The target is a YidB family protein from an unclassified Synechococcus, possibly a single domain of it.

Target sequence: MDLLNSLIGGVVSAVAGDKAPALNQFIESNGGVNGLSEKFRSGGMAETFSSWVSTGDNAAITAQQVQAVMGNAQVQEMARKMGVDPAMASDFIAKALPQVIDQLTPQGKLN

Starting nanobody binder, numbered sequentially along the chain: QVQLVESGGGLVQAGGTLKLSCAASGSISSLSRVAWYRQAPGKQRELVASIFNGRYIRYADSVKGRFTISKDNAENTLYLRMNSLKPEDTAVYYCKAKKIEGYATKAYWGQGTQVTVSS

Predicted complex (target, then binder):
Amino acid sequence: MDLLNSLIGGVVSAVAGDKAPALNQFIESNGGVNGLSEKFRSGGMAETFSSWVSTGDNAAITAQQVQAVMGNAQVQEMARKMGVDPAMASDFIAKALPQVIDQLTPQGKLN
Amino acid sequence: QVQLVESGGGLVQAGGTLKLSCAASGSISSLSRVAWYRQAPGKQRELVASIFNGRYIRYADSVKGRFTISKDNAENTLYLRMNSLKPEDTAVYYCKAKKIEGYATKAYWGQGTQVTVSS
Repeated sequence: MDLLNSLIGGVVSAVAGDKAPALNQFIESNGGVNGLSEKFRSGGMAETFSSWVSTGDNAAITAQQVQAVMGNAQVQEMARKMGVDPAMASDFIAKALPQVIDQLTPQGKLN
Repeated sequence: QVQLVESGGGLVQAGGTLKLSCAASGSISSLSRVAWYRQAPGKQRELVASIFNGRYIRYADSVKGRFTISKDNAENTLYLRMNSLKPEDTAVYYCKAKKIEGYATKAYWGQGTQVTVSS
């Protein structure tokens, strides 16, 4: 998935601020929005991910749920890129990822 | 917690112009996303236009070049200026906002304002 078009980069920057490069790479390394959707489906959280895509409320996730869905390697790589410990990286993903997915899917569906 | 009230709808002839307003009960600048949706009879509600984080604007293809979304943070109001109206634009127009609340996000909708475009 290529996240380099100006609109997508603007969304990630608006959500993630100075952490935008790390979040962009996290999304890209997981296959973009569609790849993340598959990971959340495989992790038993398809409905949570679908809430972020839909036009209604976005369901929350916990840092622990992020670790369970993404796995230790992905969380540790994100933590390394952010310069924080894995718990802080998981918490950041739990806060930021729903916002990014929501803004990338304004029509309420995946492309 | 957030109340949205639309106004400015009405009956207009094709080719005409309307300006819709949506007054928000709180600070509109604190909302992560503000948008206009519309629903024609028998159809699903669809996105018309949105502003994300005060600067990233999207339009539905069917309204590009004719409609303009804007907001006024001082007046806590979202606007939709609709030019070159067509009968196909006939719908109830809804204001929508999203507010980040911790790790969750809440969506708020207005009650809608009717726009009717006669040929």

Nothing here comes from an assay: all structures and all effects on binding are computed predictions.

The first variant changes the binder's T to S at position 105, in CDR3. Predicted affinity for the target improves. Both residues make a backbone-to-backbone hydrogen bond with target N58. Threonine also packs against N58 and hydrogen-bonds to target Q99, whereas serine trades those contacts for a further hydrogen bond to N58. The smaller side chain may let its hydroxyl fit this target loop better. This variant becomes the template, the best design so far, on which further mutations are made.

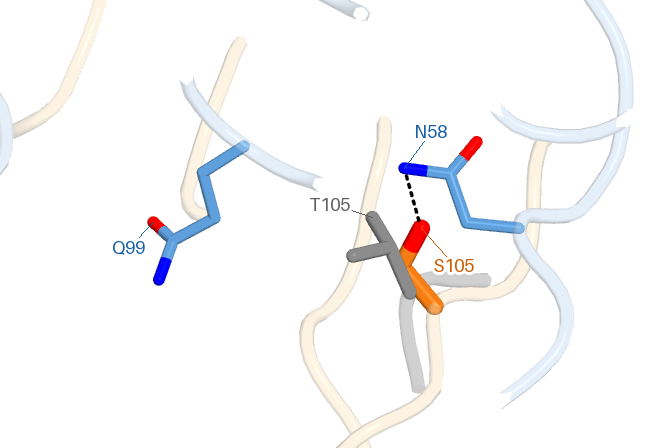
T to S at binder position 105, with the old side chain in gray, the new one in orange, and target N58 and Q99 in blue. Here and below, any dashes link polar atoms that lie close in one sampled model; only those that persist from model to model count as bonds in the text.

The next variant combines F to M at position 52, in CDR2, with A to V at position 107, in CDR3. The computed verdict is strongly destabilizing for binding. M52 keeps the phenylalanine's contacts with target A14, V15 and Q103 and adds V11. V107 still lies against target G56, its backbone bonded to D57, while binder K96 stops packing on target T55. Such modest changes do not explain so large a loss, although a branched valine might crowd the target loop.

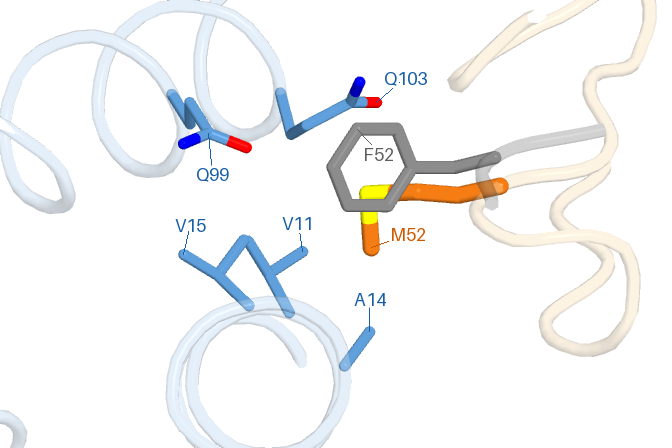
F to M at binder position 52, with target V11, A14, V15, Q99 and Q103.

With F to Y at position 52 and S to A at position 105, modelled target engagement is comparable to the template's. Y52 retains the ring's packing and adds a hydrogen bond to target Q99. A105 keeps the backbone bond to target N58, but lacking a hydroxyl, it otherwise only packs there. A gain and a loss may cancel, or both may be minor.

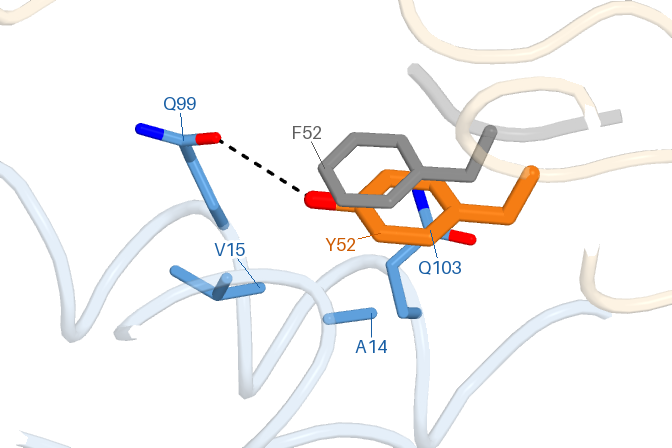
F to Y at binder position 52, with target A14, V15, Q99 and Q103.

Two CDR3 mutations, I to P at position 100 and Y to P at position 103, take predicted binding down relative to the template. I100 packs against target Q99, whereas P100 has no lasting contact. Binder Y103 covers target A60, D91, A94 and K95 and hydrogen-bonds to D91; proline reaches only target K95 and P98. Binder S105 also loses a hydrogen bond to N58. Both the missing ring and a constrained backbone could contribute.

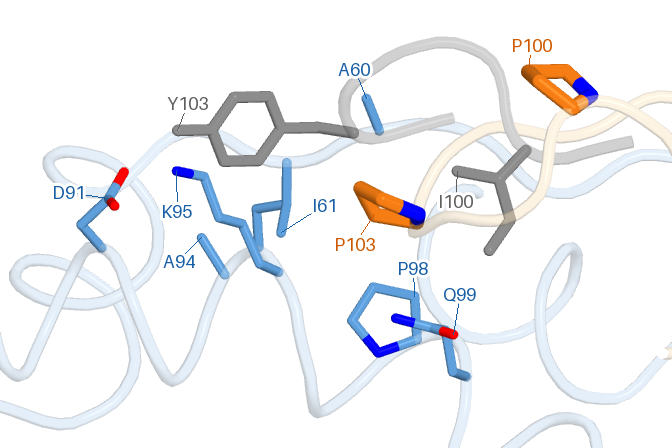
Y to P at binder position 103 and I to P at position 100, with target A60, I61, D91, A94, K95, P98 and Q99.

After Y to E at position 103 and K to H at position 106, expected affinity is sharply reduced. The template has the tyrosine on its patch around target D91, and binder K106 against target D57. The variant cannot be placed reliably on the target, so its contacts are unknown. Plausibly, glutamate is repelled by D91, while histidine, mostly uncharged, is a poorer partner than lysine for D57.

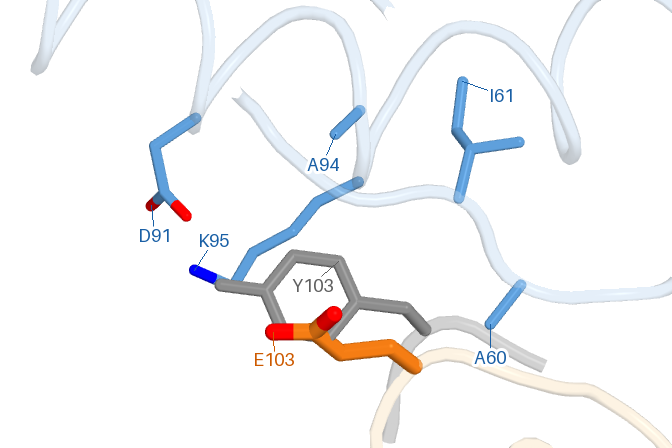
Y to E at binder position 103, with target A60, I61, D91, A94 and K95.

Pairing R to L at position 58, in CDR2, with K to Y at position 98, in CDR3, is predicted to destabilize binding severely. Leucine keeps the arginine's packing on target P106 but loses its hydrogen bond to the backbone of target Q103. Binder K98 bonds to the target's G56 backbone and to N58, and forms a salt bridge with D102. Tyrosine keeps the G56 bond, loses N58 and replaces the salt bridge with a hydrogen bond. Binder S105 also loses a bond to N58. Thinning this polar network probably matters, though neither mutation is isolated.

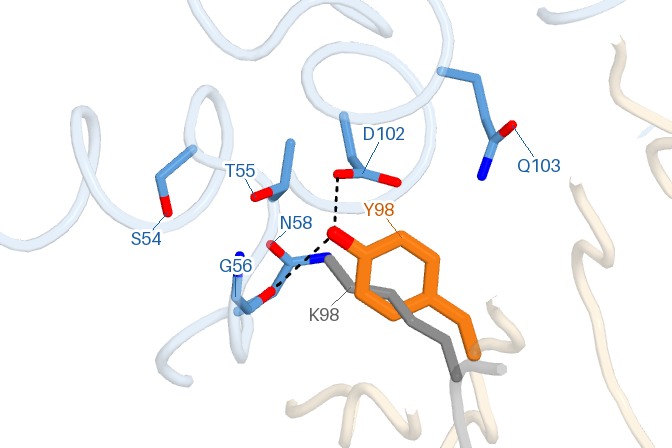
K to Y at binder position 98, with target S54, T55, G56, N58, D102 and Q103.

The effect of R to Y at position 33, in CDR1, together with I to E at position 100 is improved engagement in the model. Y33 packs on target Q103 as arginine does, but gives up the salt bridge to D102. E100 only grazes target Q99. Packing is also lost between binder R58 and target P106, binder K96 and target T55, and binder Y103 and target A60. The contacts do not account for the gain, but they suggest that this salt bridge is dispensable. Both mutations enter the template.

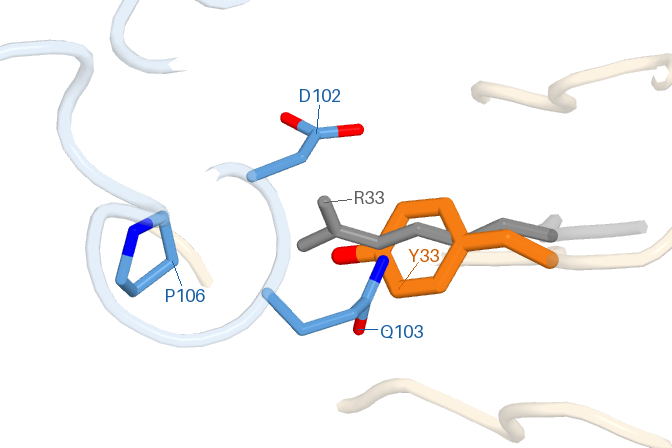
R to Y at binder position 33, with target D102, Q103 and P106.

Y to F at position 56, in CDR2, leaves predicted binding flat. Tyrosine lies against G10, S13 and A14 of the target's first helix, and phenylalanine against G10, V11 and A14. Small target side chains leave room for a ring here, and the hydroxyl seems to add little. The template keeps tyrosine.

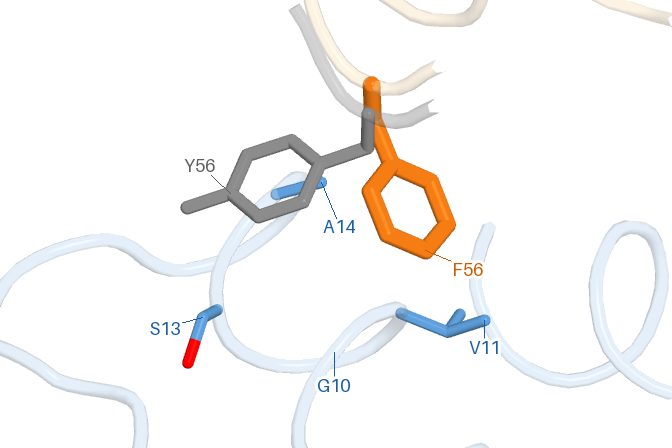
Y to F at binder position 56, with target G10, V11, S13 and A14.

With Y to T at position 33 and S to T at position 105, computed affinity is reduced. T33 hydrogen-bonds to target Q103 where tyrosine packs against it. T105 keeps the backbone bond to target N58 but exchanges serine's additional bond for packing, and binder Y103 regains target A60. Because serine outperforms threonine in the first variant, the reversal at 105 is a likely contributor.

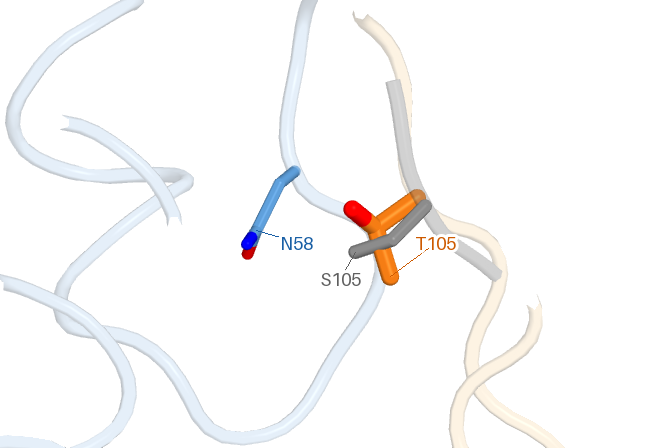
S to T at binder position 105, with target N58.

The next variant carries K to R at position 98 and S to G at position 105. The modelled verdict is destabilizing for binding. Arginine preserves the bond to target G56 and the salt bridge with D102, but loses the bond to N58. Glycine holds target N58 through its backbone alone. Although binder Y103 picks up target A60, N58 loses two hydrogen bonds, suggesting that keeping the charge is not enough.

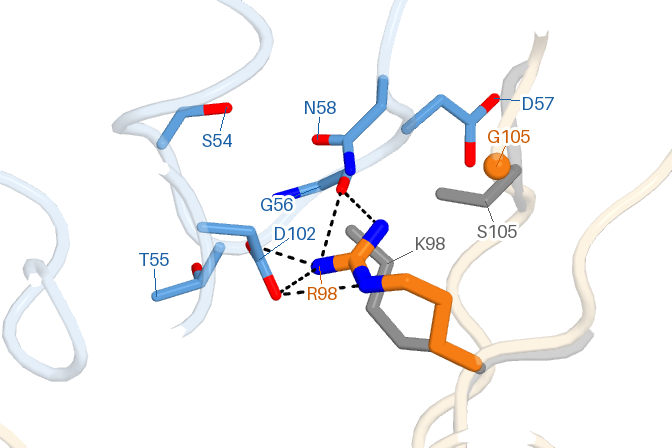
K to R at binder position 98 and S to G at position 105, with target S54, T55, G56, D57, N58 and D102.

For Y to N at position 33 with Y to I at position 103, predicted engagement falls far below the template's. N33 loses the packing on target Q103 and finds no stable partner. I103 touches only target A60, abandoning D91, A94 and K95, and binder K106 loses its salt bridge to target D57. Isoleucine has neither tyrosine's reach nor its hydroxyl, which may explain part of the drop.

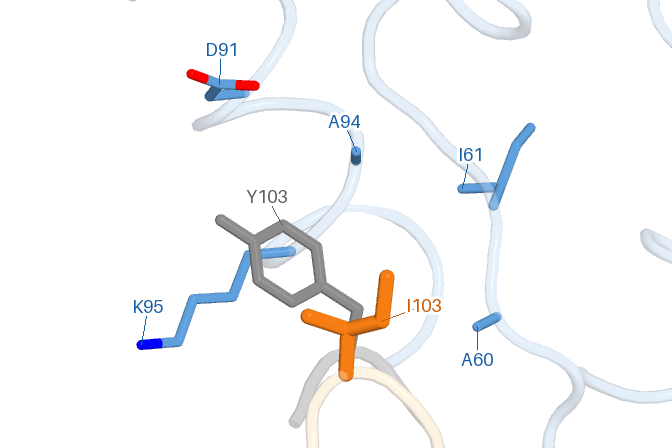
Y to I at binder position 103, with target A60, I61, D91, A94 and K95.

F to L at position 52 leaves expected binding about level with the template. Leucine keeps target A14 and Q103 and swaps V15 for V11, while binder Y56 gains target L7. This largely nonpolar patch apparently does not require an aromatic ring.

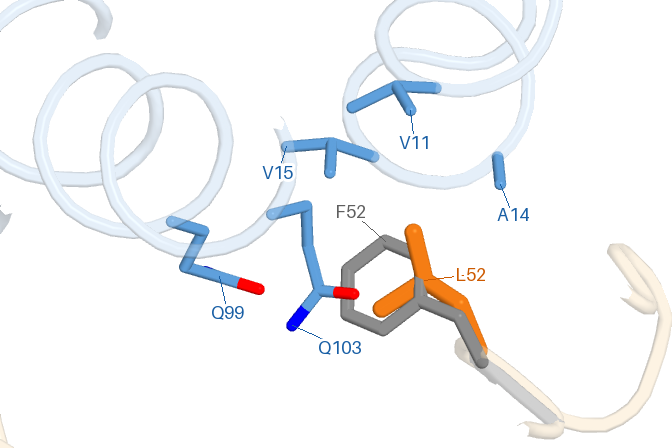
F to L at binder position 52, with target V11, A14, V15, Q99 and Q103.

After Y to W at position 56, predicted affinity is essentially unchanged. The contacts shift along the target helix, from G10, S13 and A14 to L7, G10 and V11. All three aromatic residues perform similarly, so covering this surface seems more important than the exact ring. Tyrosine stays.

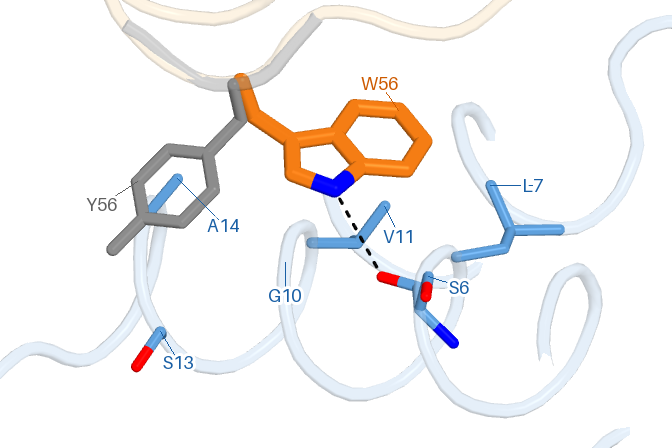
Y to W at binder position 56, with target S6, L7, G10, V11, S13 and A14.

Combining Y to S at position 33 with F to V at position 52 is computed to stabilize binding. S33 replaces packing on target Q103 with a hydrogen bond, and V52 keeps target A14 and Q103 but releases V15. Binder N53 now packs on A14, binder R55 bonds to the A14 backbone, and binder Y56 moves from A14 to L7. Binder K98 and K106 lose packing on target D102 and D57, respectively. Smaller side chains may let CDR2 settle against the helix, though the credit belongs to the pair. Both mutations join the template.

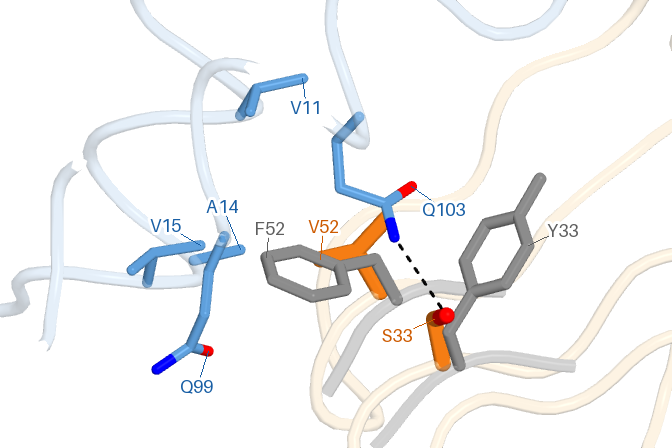
F to V at binder position 52 and Y to S at position 33, with target V11, A14, V15, Q99 and Q103.

With N to S at position 53 and Y to D at position 56, modelled engagement is greatly reduced. Serine still touches target A14 but lacks asparagine's hydrogen bond to its backbone. Tyrosine covers target L7, G10 and V11, whereas aspartate hardly reaches G10 and V11. A short, charged side chain is probably a poor match for this nonpolar face.

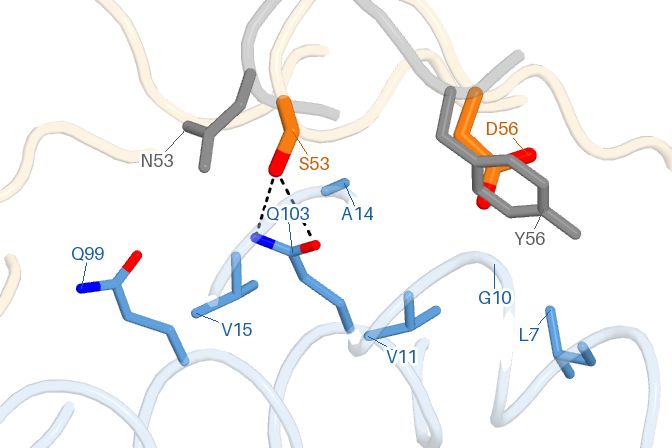
Y to D at binder position 56 and N to S at position 53, with target L7, G10, V11, A14, V15, Q99 and Q103.

K to F at position 98 with Y to K at position 103 sends predicted binding far below the template's. No dependable bound arrangement emerges, so new contacts cannot be described. Phenylalanine cannot supply lysine's polar bonds to target G56, N58 and D102. Lysine at 103 removes the ring and could put a positive charge near target K95. Either change might be responsible.

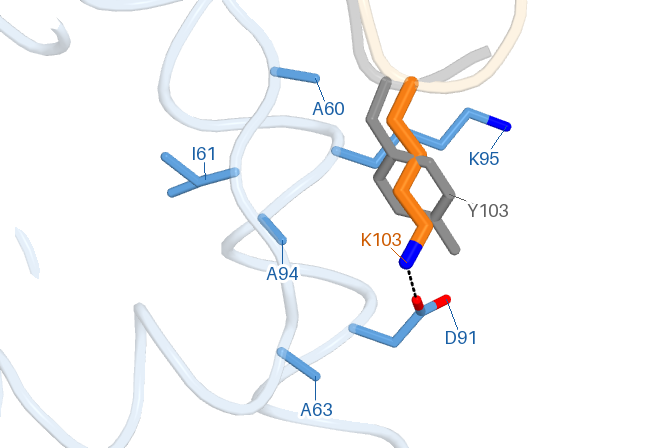
Y to K at binder position 103, with target A60, I61, A63, D91, A94 and K95.

The best design overall carries R to S at position 33, F to V at position 52, I to E at position 100 and T to S at position 105. Its interface is modelled with confidence, and its predicted binding is far better than the starting design's.

Final sequence: QVQLVESGGGLVQAGGTLKLSCAASGSISSLSSVAWYRQAPGKQRELVASIVNGRYIRYADSVKGRFTISKDNAENTLYLRMNSLKPEDTAVYYCKAKKEEGYASKAYWGQGTQVTVSS

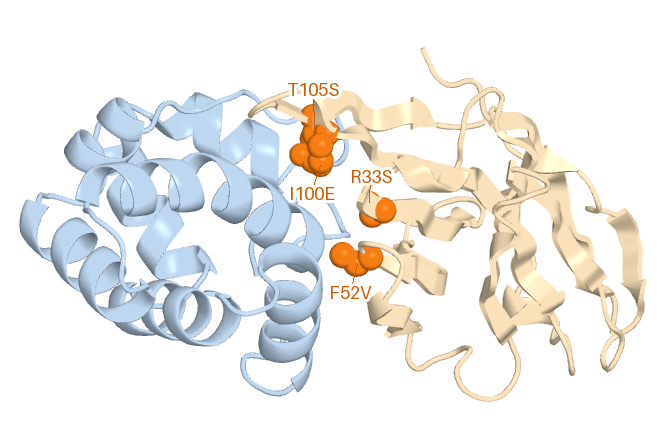
The final complex, with the target in pale blue, the binder in pale orange, and side chains that differ from the start as orange spheres.

The predictions favor a binder whose CDR3 makes polar contacts along the target loop from T55 to N58. This means lysine at binder position 98, linking target G56, N58 and D102; serine at 105, bonded to N58; and lysine at 106, paired with D57. Alanine at 107 sits against G56, and binder K96 bonds to the T55 backbone. Tyrosine is favored at 103, covering target A60, A94 and K95 and bonding to D91. Every variant replacing binder K98 or Y103 fares worse, though each also carries a second mutation.

On the target's first helix, the predictions favor an aromatic residue at binder position 56 and a nonpolar one at 52, where valine does well alongside serine at 33. Binder N53 and R55 hold the backbone of target A14, while binder R58 holds that of target Q103, and framework Y37 and L47 rest on target P106. The predictions argue against the combinations that put proline in CDR3, a charge at 56 or 103, a ring at 98, or methionine at 52 with valine at 107.